# A nanobody against the ribosome assembly cofactor RimP

The starting design was a 113-residue nanobody (VHH) that sat against a largely helical surface of RimP from Mycoplasmatota.

Target sequence: MNYKEELKKHFGDMIIDAKLTNEFNQQMLEVTVNVNDLNQVNTWTTLLNEYLESVAWFKDEYGLTVMSKGEKLEYTFDELVDKIGTFIKVKLNKSINKNDTYIGEILEYNPEDILLKWNDHGQFRKIKLSKIDINKIEKYIKF

Starting binder: DVQLQASGGGSVQAGGSLRLSCVASQNISDMYGMGWYRQVPGSQRERVALITILNTVYAGSVEGRFTISRDNAKNSIYLQMNNLKPEDSAVYYCRAFLDGEYWGQGTQVTVSS

Co-folded model of the target and the binder:
């Protein structure tokens, strides 16, 4: 099923991406909409739920997650100077300690590295990640 | 803030027709969606028809009988209701999706057998 194209039939270029994912045995339709404002995410969530109730391919047990384009999901390394104290997801070029991905709070920023506090199987640890080892940096929303 | 004013309700015998109108205080060309909903006392409000950016969706119970449409020049959407049945009796509400969700005041439709 191409969920993005199904949604675009009704909402056109306002739909940037849509995919069905499985997390903890819960299937979630994740939709990214072309708005610049988080306040519009609630409006789009309601609108999409109203539409999805009418389609057979959206099962009652599916969840819906809506994200805005205006929310920056990916950061450059240099932007992190303004993000100290926030949570990020860091993908590495090569695994470190058998992990290619770290999720945690930025404790310190330096021009060539950051210090991240992360949860290692229930224990909080600190890791210094060099700018040259980092592939991708994403905003992480912790509930 | 969007204000919506619904009108066109009334009493009609079964098999008759009515046309509802909803006028918006802002350009409806900017709306992400607009629709008609109805409510019978003691029940939840149900979607009757929804205009999305590119298409329309109808509740199964009204498909083929009701037609939603828009006129951007008049900032209005309409619901043409044909072959009305007693079970179509309800208060009808228009709704808009923009920077928030907005509801119009209801207009009563009563269909007698």
């Amino acid at each position: 099923m191409n969920y993005k194209e199904e949604l675009k039939k009704h909402f056109g270029d306002m739909i940037i991406d849509a995919k069905l994912t499985n997390e903890f045995n819960q299937q979630m339709l994740e939709v990214t909409v072309n708005v610049n404002d988080l306040n519009q995410v609630n409006t789009w969530t309601t609108l999409l739920n109203e539409y999805l109730e009418s389609v057979a391919w959206f099962k009652d047990e599916y969840g819906l997650t809506v994200m805005s384009k205006g929310e920056k999901l990916e950061y450059t390394f240099d932007e992190l100077v303004d993000k100290i104290g926030t949570f990020i997801k860091v993908k590495l070029n090569k695994s470190i300690n058998k992990n290619d991905t770290y999720i945690g709070e930025i404790l310190e920023y330096n021009p060539e590295d950051i210090l991240l506090k992360w949860n290692d199987h229930g224990q909080f640890r600190k890791i210094k990640l060099s700018k040259i080892d980092i592939n991708k940096i994403e905003k992480y929303i912790k509930f | 803030d969007v204000q919506l004013q619904a009108s066109g309700g009334g009493s009609v015998q079964a098999g008759g027709s009515l046309r509802l109108s909803c006028v918006a205080s802002q350009n409806i060309s900017d709306m992400y969606g607009m629709g008609w909903y109805r409510q019978v006392p003691g029940s939840q409000r149900e979607r009757v028809a929804l205009i999305t950016i590119l298409n329309t969706v109808y509740a199964g119970s009204v498909e083929g009988r009701f037609t939603i449409s828009r006129d951007n020049a008049k900032n209005s959407i309409y619901l043409q209701m044909n072959n009305l049945k007693p079970e179509d009796s309800a208060v009808y509400y228009c709704r808009a999706f923009l920077d928030g969700e907005y509801w119009g005041q209801g207009t009563q439709v009563t269909v007698s057998s």

All structures and binding effects here came from computation rather than measurement. Numbering is sequential along each chain, not by an antibody scheme.

The binder's CDR2 lay against target H10, F11 and Y51, while Y32 of CDR1 rested on target M14 and W44. CDR3 covered target T43, T46 and L47. Binder Y37, R47 and R95 converged on the acidic target residue E50.

## CDR3 and the helix around target T43

Round 1 changed N to D at position 55 and G to Y at position 100. With these mutations adopted, the binder was predicted to bind far more loosely than the baseline, the best design so far. N55 had touched target H10, and the G100 backbone had hydrogen-bonded to target T43. The variant could not be placed reliably, so neither the new charge nor the added bulk could be singled out.

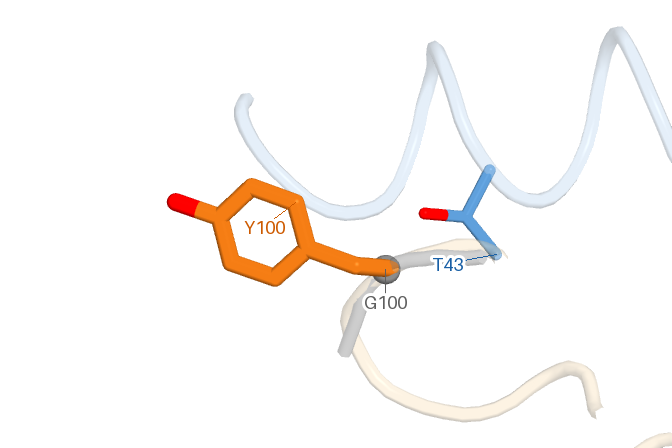
G to Y at position 100, overlaid on the earlier pose, with the old side chain gray, the new one orange and target T43 blue. Each close-up shows one of several predicted models, with close polar atoms joined by dashes; the description keeps to bonds found in a majority of the models.

Round 2 paired R to Y at position 95 with G to K at position 100. The predicted affinity trailed the baseline's by a wide margin, and the binding geometry was uncertain. Tyrosine could not reproduce the salt bridge from R95 to target E50, although replacing the glycine beside target T43 may also have mattered.

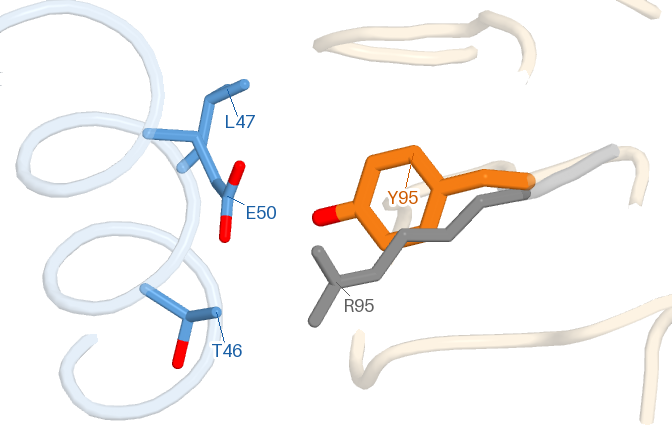
R to Y at position 95, overlaid on the earlier pose, near target T46, L47 and E50.

Round 3 tested F to L at position 97, a mutation predicted to be strongly affinity-reducing. The ring had lain across target T43, T46 and L47, and no dependable pose emerged with leucine. Hydrophobicity alone was apparently insufficient without the broad, flat surface of phenylalanine.

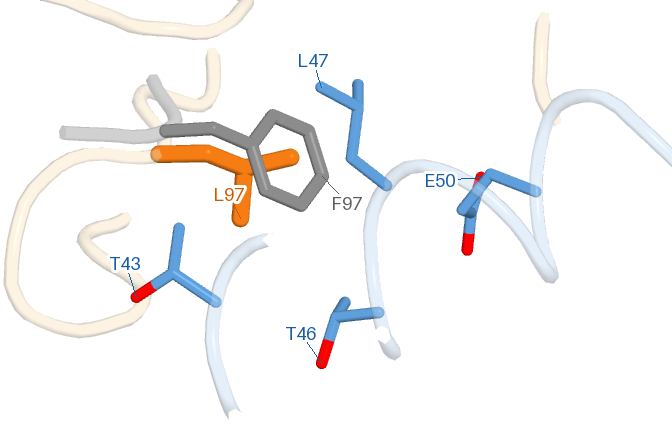
F to L at position 97, with target T43, T46, L47 and E50.

Given F to H at position 97 in round 4, the binder was expected to bind much worse, and its placement was unresolved. Histidine kept a ring, but a smaller, more polar one that probably made a poor partner for target L47 and the threonine methyl groups nearby.

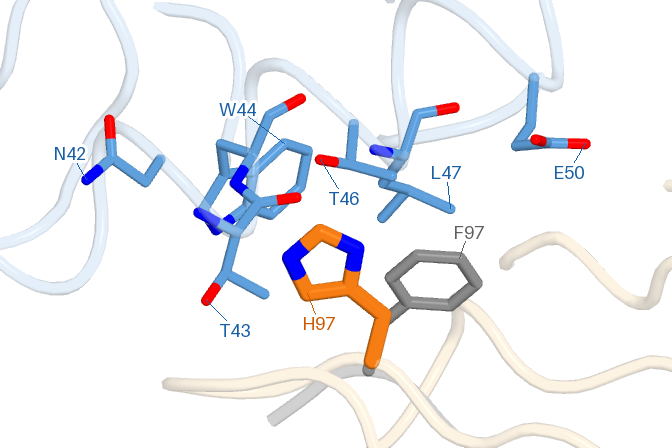
F to H at position 97, overlaid on the earlier pose, near target T43, T46 and L47.

## CDR2 around target H10 and Y51

Carrying T to R at position 52, the round 5 binder was severely impaired in predicted binding. T52 had nestled against target H10 and F11, hydrogen-bonding to the histidine's backbone and side chain. A long, charged arginine plausibly fitted this partly nonpolar site badly, though no trustworthy structure was available to show it.

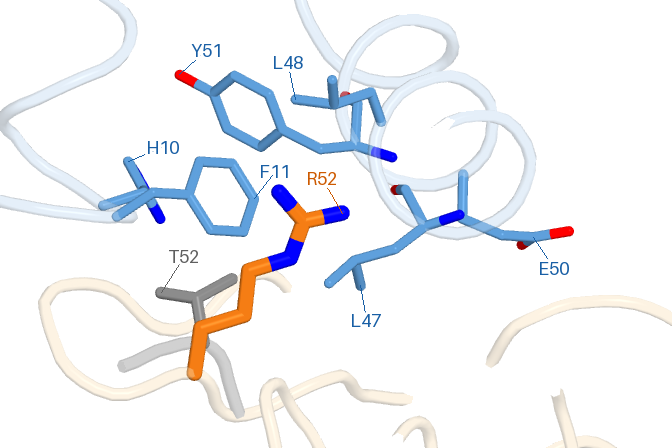
T to R at position 52, overlaid on the earlier pose, near target H10, F11 and Y51.

Once V to T at position 57 and R to Q at position 95 were introduced in round 6, the modelled binding was far looser, with no well-defined pose. Threonine put a hydroxyl where valine had met target Y51, and glutamine removed the charge that had paired with target E50. Either could have contributed.

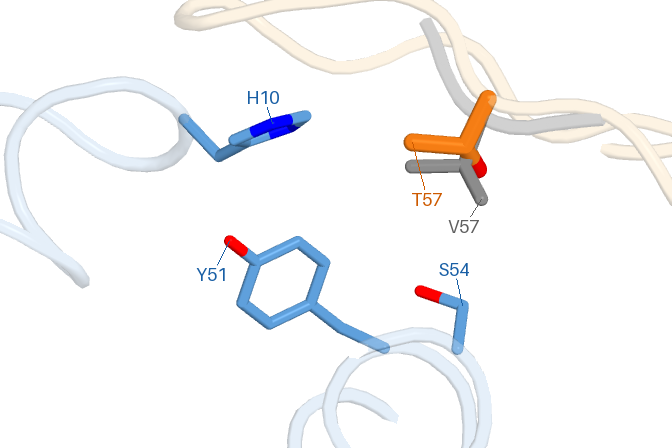
V to T at position 57, overlaid on the earlier pose, near target H10, Y51 and S54.

In round 7, the computed affinity conferred by L to N at position 54 trailed that of the baseline, still the starting design. Asparagine kept the backbone hydrogen bond and packing with target H10 and added a hydrogen bond to the backbone of target K8. However, it lost leucine's contact with target K9, and binder T52 lost its bond to the target H10 side chain. The new polar contact apparently did not repay those losses.

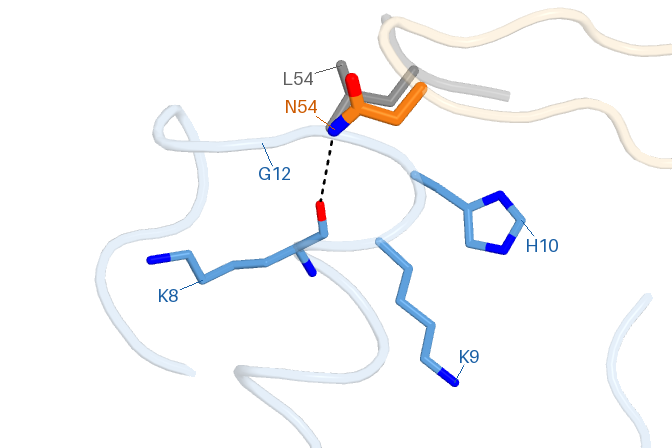
L to N at position 54, with target K8, K9, H10 and G12.

## CDR1 and the surface around target W44

Round 8 combined Y to F at position 32 with E to V at position 101. The pair was predicted to be affinity-enhancing and became the baseline. F32 stayed on target M14 and W44 while giving up tyrosine's hydrogen bond to target Q40. V101 lost glutamate's hydrogen bond to target T46 but lay against both T43 and T46. Binder R47 also lost its salt bridge to target E50. Nonpolar packing seemed to outweigh the polar losses, though neither mutation was tested alone.

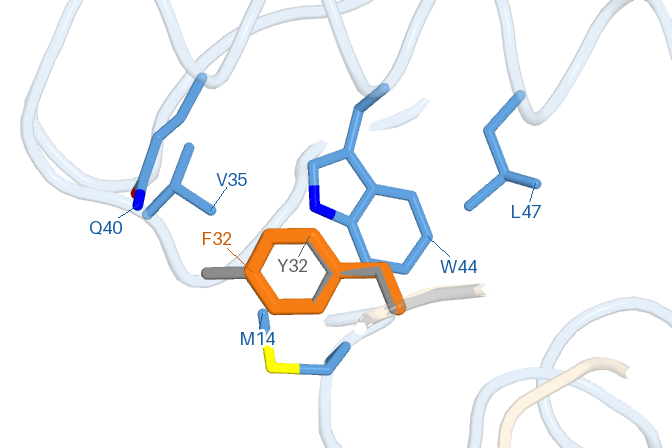
Y to F at position 32, with target M14, Q40 and W44.

With F to L at position 32 in round 9, the binder was expected to bind worse than this new baseline. Leucine reached target W44 but no longer M14, and binder V101 lost touch with target T43. The aromatic ring seemed better able to span the methionine and tryptophan.

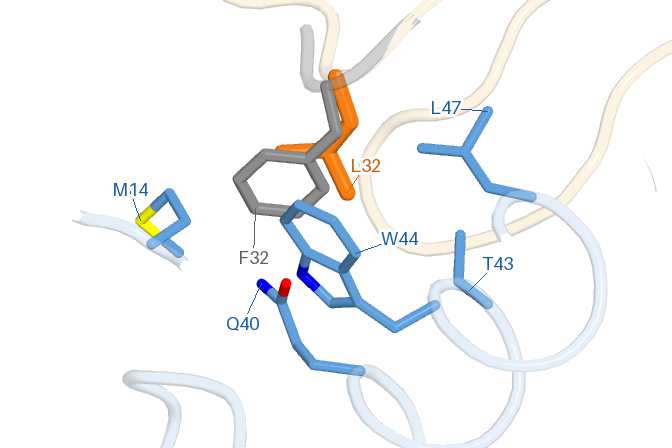
F to L at position 32, with target M14, T43 and W44.

Carrying both F to L at position 32 and L to F at position 54, the round 10 binder was greatly impaired in computed binding and could not be positioned with confidence. The drop exceeded that from L32 alone, suggesting that a rigid ring beside target K9 and H10 added a penalty, at least in this combination.

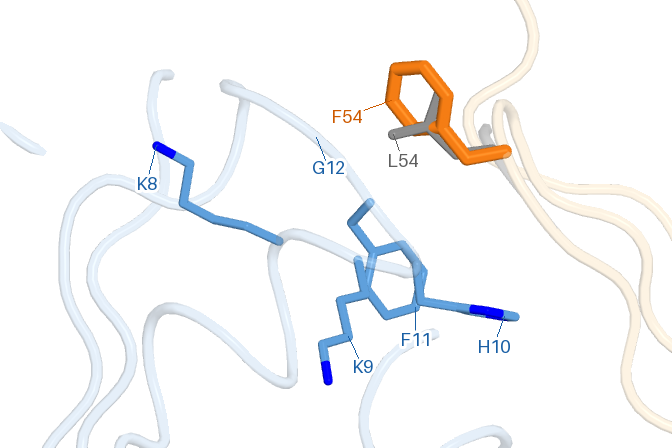
L to F at position 54, with target K9, H10 and G12.

## CDR2 and the surface around target Y51

After T to W at position 52 and L to Q at position 54 in round 11, the binder was predicted to hold the target far more loosely, in a shifted pose. W52 met target H10, E50 and Y51, without threonine's hydrogen bonds or its contact with target F11. Q54 touched target K9 and hydrogen-bonded to its backbone, but neither it nor binder I53 kept a backbone bond to target H10.

Binder L50 also left target L47 and Y51. New packing of binder F32 against target F11 and L47, and a restored salt bridge from binder R47 to target E50, did not compensate. Tryptophan's bulk may have displaced CDR2, but its effect was not isolated.

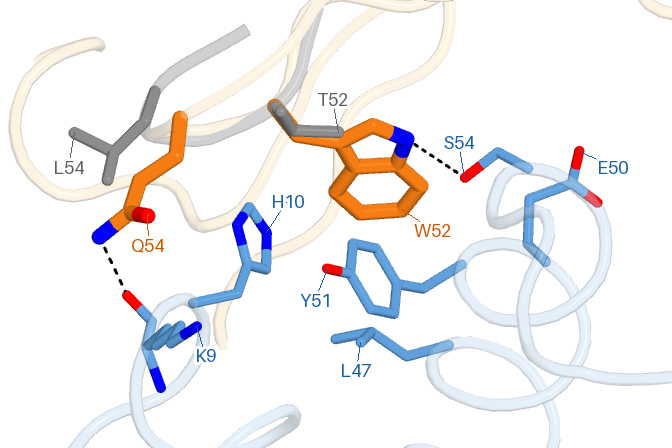
T to W at position 52 and L to Q at position 54, with the old binder overlaid on the new pose, near target K9, H10, E50 and Y51.

Round 12 introduced L to W at position 50 and G to L at position 100. The predicted affinity fell far below the baseline's, with no reliable arrangement of the complex. L50 had contacted target L47 and Y51, and the G100 backbone had bonded to target T43. Both replacements added bulk, so crowding at either site was plausible.

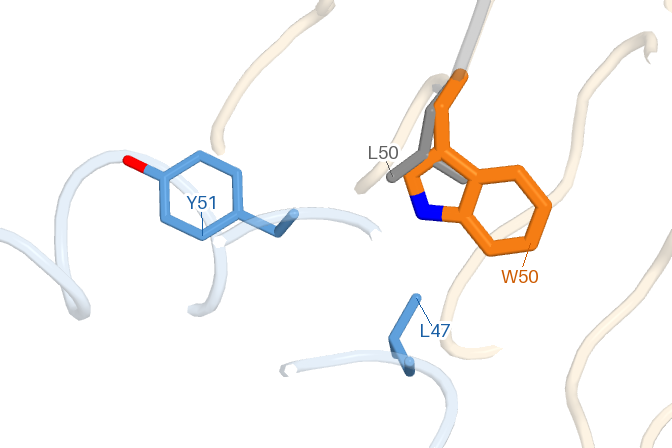
L to W at position 50, overlaid on the earlier pose, near target L47 and Y51.

Round 13 tested V to I at position 57, which was computed to be affinity-enhancing and was carried forward. Isoleucine kept the contact with target Y51, offering a slightly larger nonpolar side chain with the same branching. Binder R47 gained salt bridges to target E50 and E53, while binder L50 lost contact with target Y51. The benefit may therefore have come partly from adjustments around the mutation.

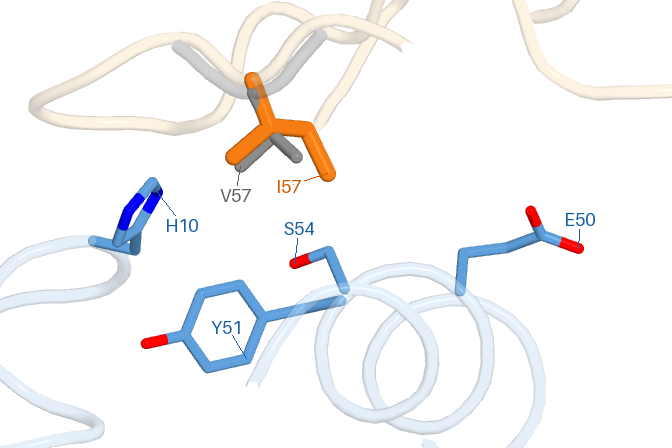
V to I at position 57, with target H10, E50, Y51 and S54.

## CDR1 and CDR3 along target Q40 to E53

Given F to N at position 32 and G to S at position 100 in round 14, the binder was expected to bind worse. In the updated baseline F32 touched target M14, Q40 and W44, whereas asparagine reached only W44. S100 merely grazed target T43, without glycine's backbone hydrogen bond. Binder I57 gained contact with target H10, but binder R47 lost its bridge to target E53. Both mutated sites thus offered possible causes.

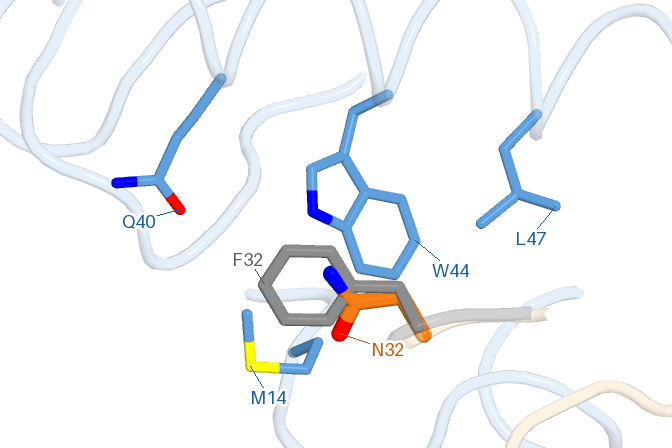
F to N at position 32, with target M14, Q40, W44 and L47.

Carrying F to L at position 32 and R to H at position 95, the round 15 binder was heavily impaired in predicted binding, and its pose was doubtful. L32 had already been unfavorable on an earlier baseline. Histidine, shorter than arginine and mostly uncharged, probably also sacrificed the salt bridge to target E50.

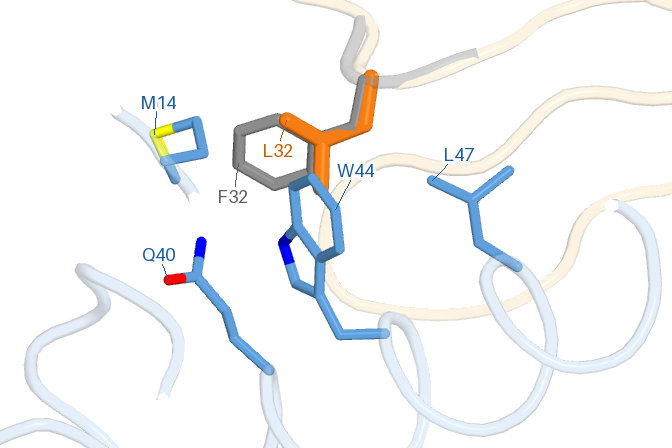
F to L at position 32, overlaid on the earlier pose, near target M14, Q40 and W44.

Once F to N at position 97 and G to N at position 100 were made in round 16, the modelled binding was much looser, with no convincing placement. Losing the ring over target T43, T46 and L47 echoed rounds 3 and 4, so the glycine replacement could not be judged separately.

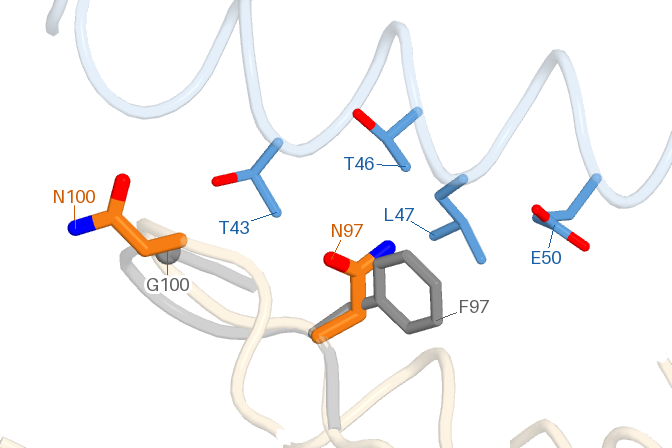
F to N at position 97 and G to N at position 100, overlaid on the earlier pose, near target T43, T46 and L47.

Round 17 paired L to T at position 54 with F to K at position 97. The computed affinity trailed the baseline's, and the binder took a different pose. Position 54 left target H10 to hydrogen-bond with target E50. K97 abandoned the phenylalanine's patch for a hydrogen bond to target N49 and a salt bridge to target E53. These polar contacts belonged to another binding mode, so they did not show that lysine suited the original site.

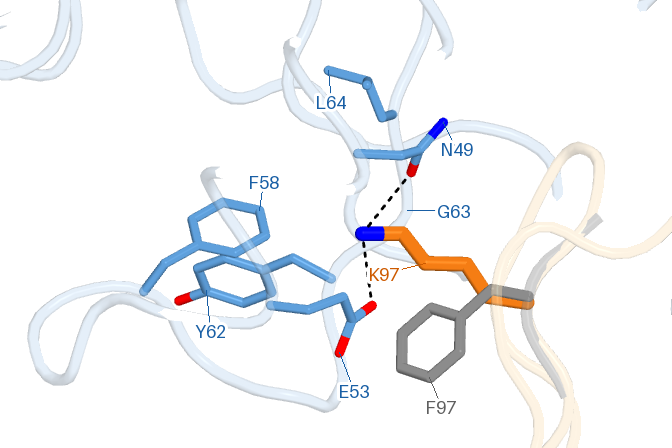
F to K at position 97, with the old binder overlaid on the new pose, near target N49 and E53.

## The patch formed by target H10, F11 and Y51

Round 18 combined T to L at position 52 with L to F at position 98. The pair was predicted to be affinity-enhancing and was kept. L52 gave up threonine's hydrogen bonds but stayed against target H10 and F11 and also reached target Y51. Binder L54 gained contact with target G12, and binder N55 formed a hydrogen bond to target H10.

Position 98 only brushed target Q40 and T43, before and after. The contacts pointed to leucine filling an aromatic-lined site without arginine's charge or tryptophan's bulk, but a contribution from F98 could not be excluded.

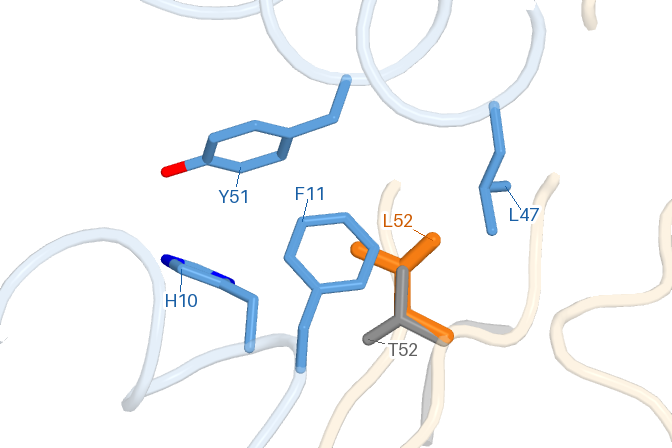
T to L at position 52, with target H10, F11, L47 and Y51.

## The interface as a whole

The best design came from round 18 and was predicted to bind far better than the start, with a confidently modelled interface. It carried Y to F at position 32, T to L at 52, V to I at 57, L to F at 98 and E to V at 101.

Final binder: DVQLQASGGGSVQAGGSLRLSCVASQNISDMFGMGWYRQVPGSQRERVALILILNTIYAGSVEGRFTISRDNAKNSIYLQMNNLKPEDSAVYYCRAFFDGVYWGQGTQVTVSS

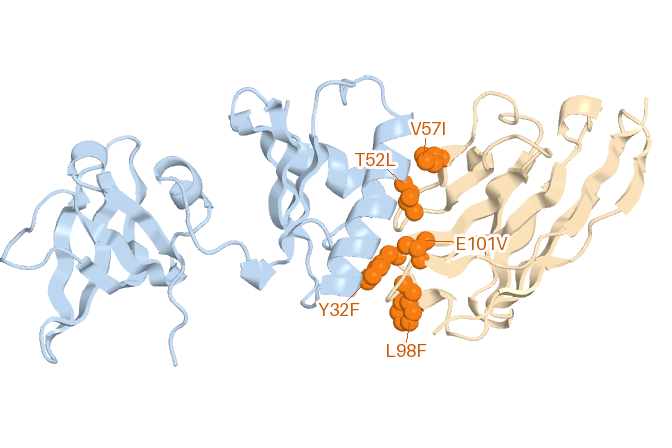
The final complex, with the target pale blue, the binder pale orange and side chains that differ from the start as orange spheres.

The predictions favored phenylalanine at binder position 97, over target T43, T46 and L47, and at position 32, across target M14 and W44. They favored medium-sized aliphatic residues at binder positions 52, 54, 57 and 101, although L52 and V101 arrived with other mutations and I57 was not among the final contacts.

The favored polar contacts were backbone hydrogen bonds from binder I53 and L54 to target H10 and from binder G100 to target T43, together with binder Y37, R47 and R95 around target E50. Every variant replacing R95 or G100 fared worse, always alongside another mutation, so keeping arginine and glycine there was the cautious reading.

The predictions argued against smaller or polar replacements for the phenylalanines at 32 and 97, charged or very large residues at 52, and replacing the leucine at 54. Overall, they favored modest gains in nonpolar packing that left the backbone hydrogen bonds intact.